A phenylalanine on one of the target's helices offered the most distinctive foothold of this site, an aromatic ring amid glycines, leucines and lysines. The target was UDP-4-amino-4,6-dideoxy-N-acetyl-beta-L-altrosamine N-acetyltransferase from Methanohalophilus, possibly a single domain of it, and the design was a 68-residue minibinder. Binding was never measured; every structure and outcome here is a computed prediction.

Target sequence: MEILGILKSNIKLDDFELINYLNLSTTEKEMVRTWRNLEDVRKWMYNDHIISKEEHSTFLDKLHIDCSNFYWLVRHIENGYLGVLSINKVDLKNKHAYFGTYANPESKILGKGYLLDKLAIKLAFNEINLHSLKLEVIEKNKGVIFLHKKVGFEIEGKLKEYVLKKGQWENVVVMGILNRK

Starting binder: MSEEAMRELEEFLRERGLEKFLPFVLAFLIDGDGFFSVPNEEFEKYSDEELDDPWDAMLEFEEEYRRR

Predicted complex (target, then binder):
Amino acid sequence: MEILGILKSNIKLDDFELINYLNLSTTEKEMVRTWRNLEDVRKWMYNDHIISKEEHSTFLDKLHIDCSNFYWLVRHIENGYLGVLSINKVDLKNKHAYFGTYANPESKILGKGYLLDKLAIKLAFNEINLHSLKLEVIEKNKGVIFLHKKVGFEIEGKLKEYVLKKGQWENVVVMGILNRK
Amino acid sequence: MSEEAMRELEEFLRERGLEKFLPFVLAFLIDGDGFFSVPNEEFEKYSDEELDDPWDAMLEFEEEYRRR
């Protein structure tokens, strides 16, 4: 209950504000949709469909009753928007979740990828006290896998031929990190 | 990144013998989790261990530059 309240709120971490998708302005709603629709972002998503304004509005409306999936727009207090961070499939009994991120390609903040990963870990372990955090990544995305390893994620498994993209079956790697308090 | 920051990064890497990794360090600094400008085939040329030094250089450069 207290943790669910945190998950539905804006959160301050370091020099960043995590603006919950429930609290996005009209301009911010369109901005994150535009980012999600960029070719460089879509090509690594399981579903690379262009998201319409109507589809996005429906998605945002459903978040009001969603107890398992939570999304934040990440903004540096002085240097602008960094990207998007999500915590998904939250299980508070077993204290685990998945996460996802994508960066604002126009941000001038250095180290965007590793910053988003570090913020996700801090949110999961310090703010909501999860035991573990997981991610899924298309196996061919070698740079992102390397990045996750450098922040402490380990490969835990491979989902063979898990997604179909442009007529090709793609493997997915599952990576995880444990909260070692 | 500014032209001055780019020159500083290039010199920083040259001093460490890491100039050939400039595209990787730029990708670590500028690209996000959603995409990388370095092709996957280029990543496959190097082991994770071989990329440790350019990664550490990236972190050092970013930390120093953030203080400005």

The first candidate was Phe28Tyr/Glu62Arg. Binder Phe28, in helix 2, had rested on target Phe146, and Glu62, in helix 4, on target Leu110. Predicted binding was stronger, and this became the running best. Tyr28 kept Phe146 and hydrogen-bonded to the backbone of target Gly143, while Arg62 bonded to the Leu110 backbone and reached target Leu115. Either new bond may have helped by anchoring a nonpolar contact.

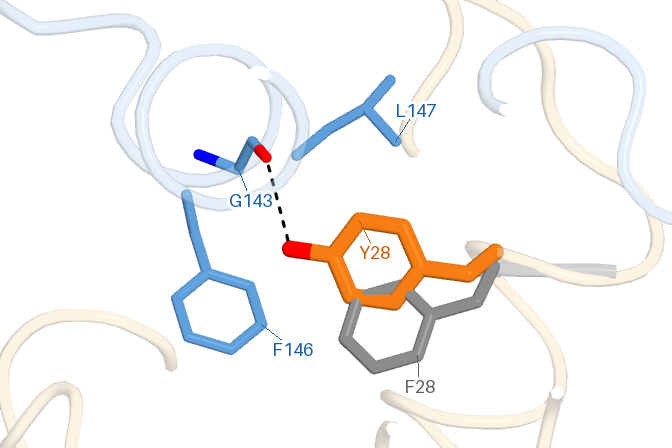
Phe28Tyr beside target Gly143, Phe146 and Leu147, with the old side chain gray, the new one orange and target residues blue. Each close-up shows one of several predicted models, with close polar atoms joined by dashes; the text counts only contacts that most of the models share.

Tyr28Phe/Tyr65Phe removed two hydroxyls, one bonded to target Gly143 and one on a helix 4 ring lying against target Leu110. Predicted binding was far weaker. Phe65 still met Leu110, but Phe28 exchanged Gly143 and Phe146 for target Gly111 and Leu147. The hydroxyl at 28 had probably held that ring in place, although its effect was not isolated.

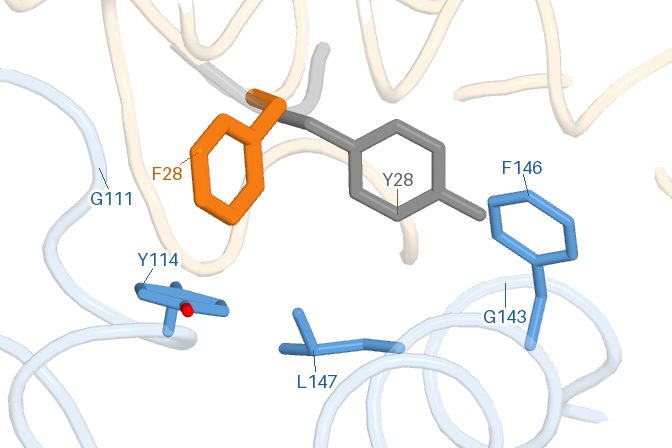
Tyr28Phe among target Gly111, Gly143, Phe146 and Leu147.

Tyr28Ile/Gly34Val replaced the same tyrosine and a loop glycine whose backbone bonded to target Trp44. The substitutions weakened predicted binding. Val34 kept its bond and gained target Val41 and Tyr102, whereas Ile28 touched only Phe146. The added loop contacts perhaps could not repay the lost bond to Gly143.

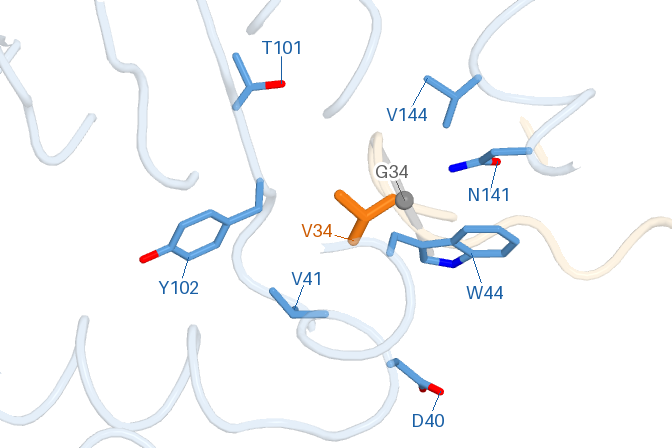
Gly34Val near target Val41, Trp44 and Tyr102.

In helix 4, Asp48Ile/Asp52Gly removed salt bridges to target Lys149 and Lys150, respectively; Asp48 had also leaned on Phe146. Predicted binding fell sharply, and the binder could not be placed reliably. Losing both charges beside the lysines was a plausible cause, as was glycine's tendency to destabilize helices.

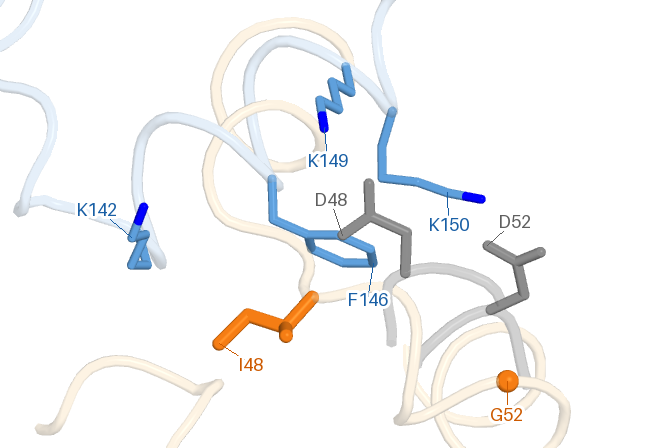
Asp48Ile/Asp52Gly laid onto the earlier pose, near target Phe146, Lys149 and Lys150.

Asp48Arg/Arg62Lys reversed the charge facing target Lys149 and shortened the side chain spanning target Leu110 and Leu115. The result was much weaker predicted binding, with no dependable pose. Arg48 may have repelled Lys149, though a contribution from Lys62 could not be excluded.

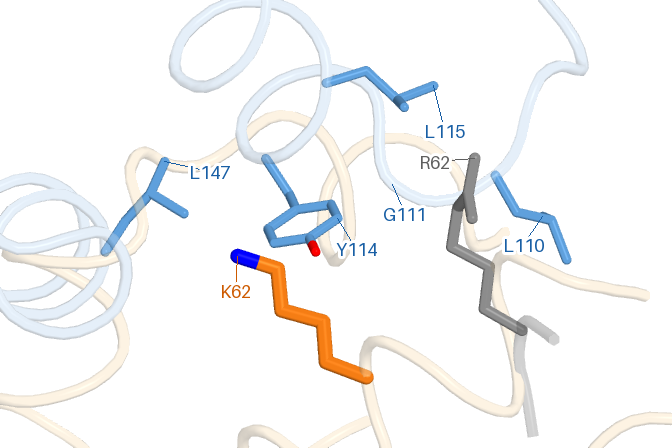
Arg62Lys laid onto the earlier pose, near target Leu110 and Leu115.

Phe35Val/Phe36Tyr altered two loop rings, the first lying on target Asp40 and Val41, the second on target Gly143 and Val144. Predicted binding was essentially unchanged, and the running best stood. Val35 met target Trp44, while Tyr36 turned toward target Lys43 and Asp40, bonding to the latter's backbone. The loop seemed to have traded comparable contacts.

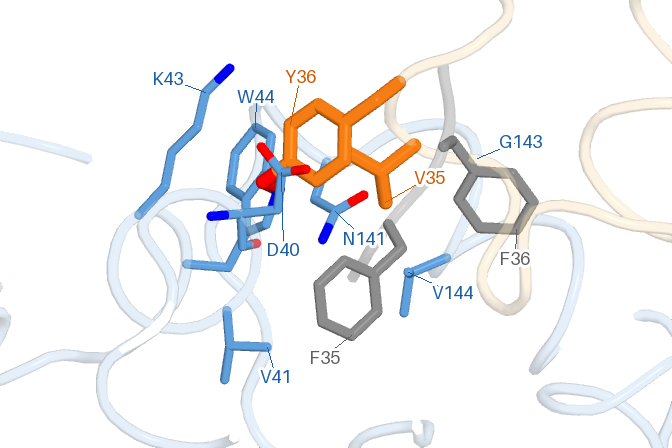
Phe35Val/Phe36Tyr among target Asp40, Lys43, Trp44 and Val144.

Glu44Gln/Arg62Met neutralized a helix 3 residue that grazed target Lys142 and the arginine bonded to target Leu110. Predicted binding held level, and neither substitution was kept. Gln44 remained peripheral, and Met62 lay against Leu110 and Gly111 without a hydrogen bond. A long nonpolar chain could apparently stand in for arginine.

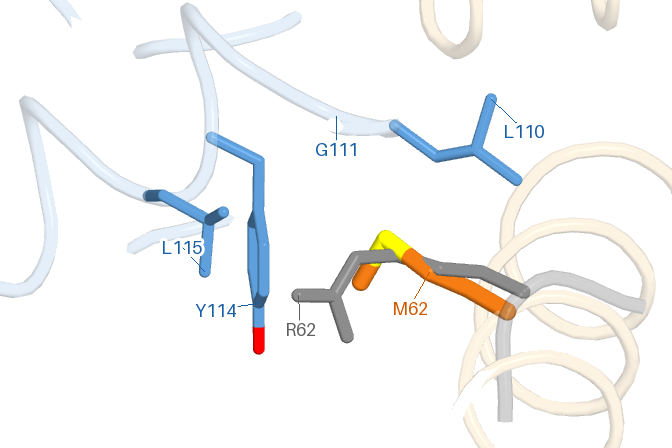
Arg62Met beside target Leu110, Gly111 and Leu115.

Also in helix 3, Asn40His/Phe43Leu replaced an asparagine bonded to the backbone of target Lys140 and a ring covering target Lys142 and Gly143. This made little difference to predicted binding and was set aside. His40 gave up the bond but touched target Asn141 and Lys142, and Leu43 retained Lys142, suggesting some latitude along this edge.

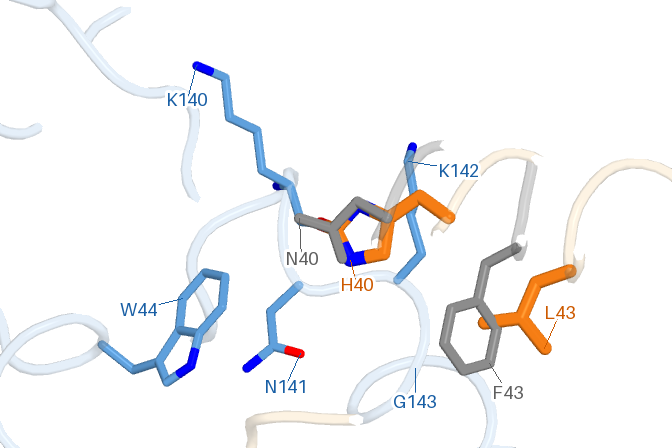
Asn40His/Phe43Leu near target Lys140, Asn141, Lys142 and Gly143.

Asp52Ser/Trp55Phe changed the salt-bridge partner of target Lys150 and the helix 4 tryptophan nestled against target Tyr114, Phe146, Leu147 and Lys150. Stronger predicted binding made this the running best. Phe55 kept the same neighbors, Ser52 hydrogen-bonded to Lys150, and binder Asp56 took over the salt bridge. The smaller ring may have fitted better, or the lysine may have been better paired.

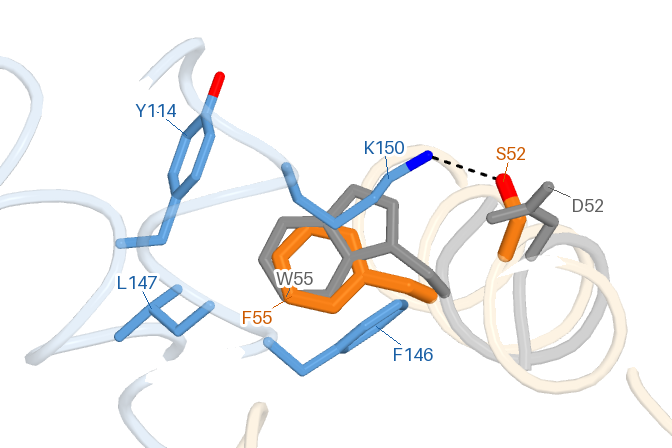
Asp52Ser/Trp55Phe against target Tyr114, Phe146, Leu147 and Lys150.

Asn40Ser/Glu44Gln revisited helix 3, where Asn40 bonded to target Lys140 and Glu44 now rested on target Lys142. Predicted binding was markedly weaker. Both contacts survived, so they did not explain the decline, and Gln44 had been tolerated in an earlier combination.

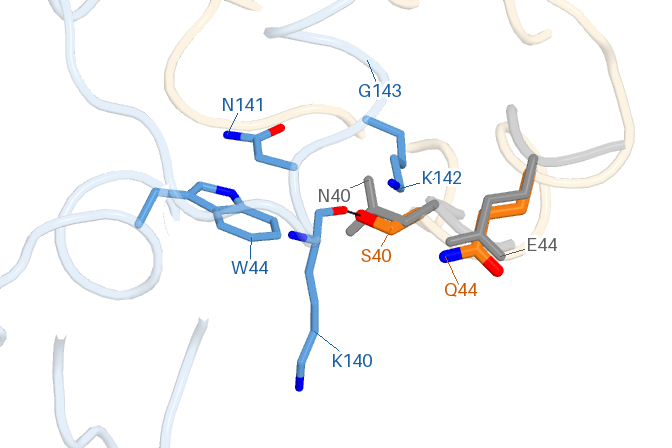
Asn40Ser/Glu44Gln beside target Lys140 and Lys142.

Tyr28Thr/Gly34Asn replaced the ring now spanning target Gly143, Phe146 and Leu147, together with the glycine bonded to target Trp44. Predicted binding dropped steeply, and no credible pose emerged. Threonine was probably too short for its hydroxyl to replace tyrosine's, and asparagine may also have disturbed the loop.

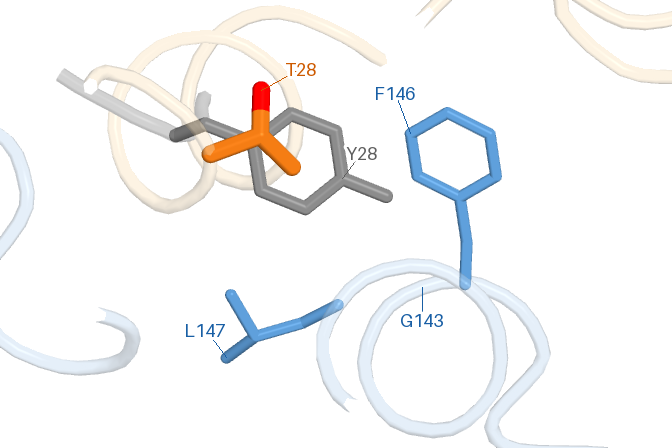
Tyr28Thr near target Gly143, Phe146 and Leu147.

Tyr28Thr/Leu29Gln paired that threonine with a change next door, where Leu29 had pressed on target Leu110 and formed a backbone bond with target Gly111. Predicted binding was far weaker. The binder shifted, Thr28 found no consistent partner, Gln29 only brushed the target, and loop contacts with target Thr101, Asp40 and Gly143 disappeared. Helix 2 apparently helped position the loop that followed it.

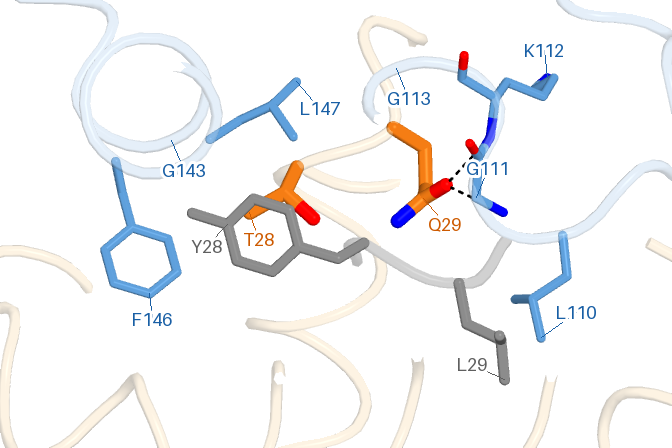
Tyr28Thr/Leu29Gln near target Leu110, Gly111, Gly143 and Phe146.

Within that loop, Gly32Ala/Phe35Ser changed a glycine that skimmed target Ala103 and Lys112 and a ring lying across target Asp40, Val41 and Pro105. The pair strengthened predicted binding and became the running best. Ala32 now met Pro105, while Ser35 touched only Asp40. The methyl group may have filled a gap or steadied the loop, and serine may have suited the acidic neighbor.

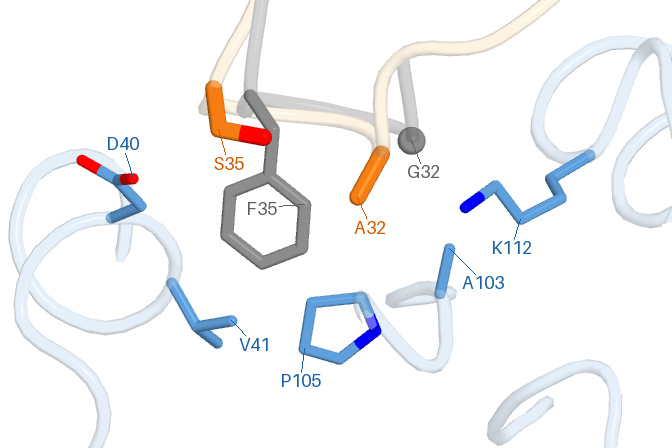
Gly32Ala/Phe35Ser near target Asp40, Val41 and Pro105.

Phe36Glu/Glu41Ala replaced the loop ring on target Gly143 and Val144 and a helix 3 residue with no lasting target contact. Predicted binding was weaker. Glu36 sat near target Asp40, and despite gaining contacts with target Gly113 and Val144, the loop lost its hold on Pro105 and Trp44. Repulsion between the acids and loss of the ring were likely causes.

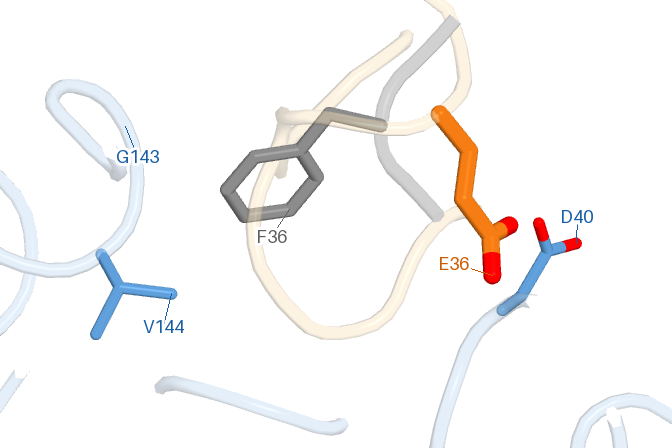
Phe36Glu near target Asp40, Gly143 and Val144.

Arg62Glu/Tyr65Glu put acids in place of two helix 4 residues covering target Leu110, with Arg62 also reaching target Leu115. Much weaker predicted binding followed. Glu62 touched Leu110 but lost the backbone bond and Leu115, while Glu65 and binder Met1 lost contact. Carboxylates were probably poor cover for these leucines.

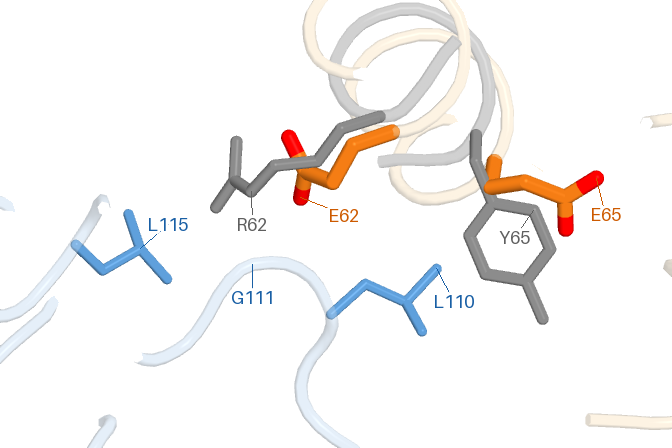
Arg62Glu/Tyr65Glu beside target Leu110 and Leu115.

The best design overall carried Phe28Tyr/Gly32Ala/Phe35Ser/Asp52Ser/Trp55Phe/Glu62Arg. Its predicted binding was far stronger than that of the starting binder, and its interface was modelled with confidence.

Final binder: MSEEAMRELEEFLRERGLEKFLPFVLAYLIDADGSFSVPNEEFEKYSDEELSDPFDAMLEFREEYRRR

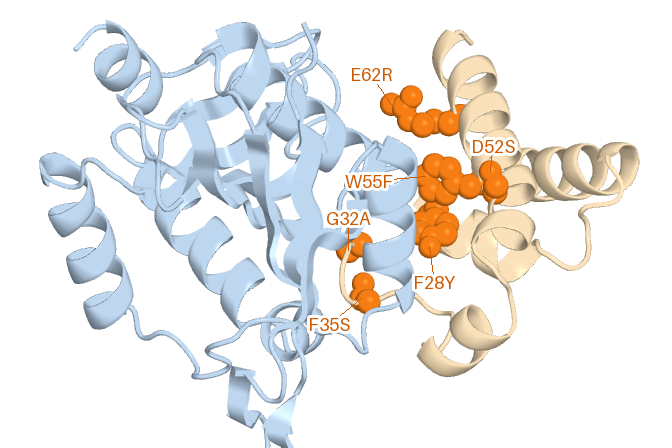
The final complex, with the target pale blue, the binder pale orange and side chains differing from the start as orange spheres.

Although substitutions were only tested in pairs, the predictions favored a nonpolar core around target Phe146, fastened by polar contacts. On the binder, this meant tyrosine at 28 to reach the Gly143 backbone, phenylalanine at 55, and leucines at 51 and 59 against target Phe146 and Tyr114. Target Leu110 was well served by Leu29, Tyr65 and arginine or methionine at 62, and target Lys149 and Lys150 by binder Asp48, Ser52 and Asp56. The loop did best with small residues at 32, 34 and 35 and a ring at 36, while helix 3 was safest with Asn40 and Glu44 retained. The predictions argued against replacing Tyr28, removing or reversing the charge facing Lys149, and placing acids beside target Asp40 or Leu110.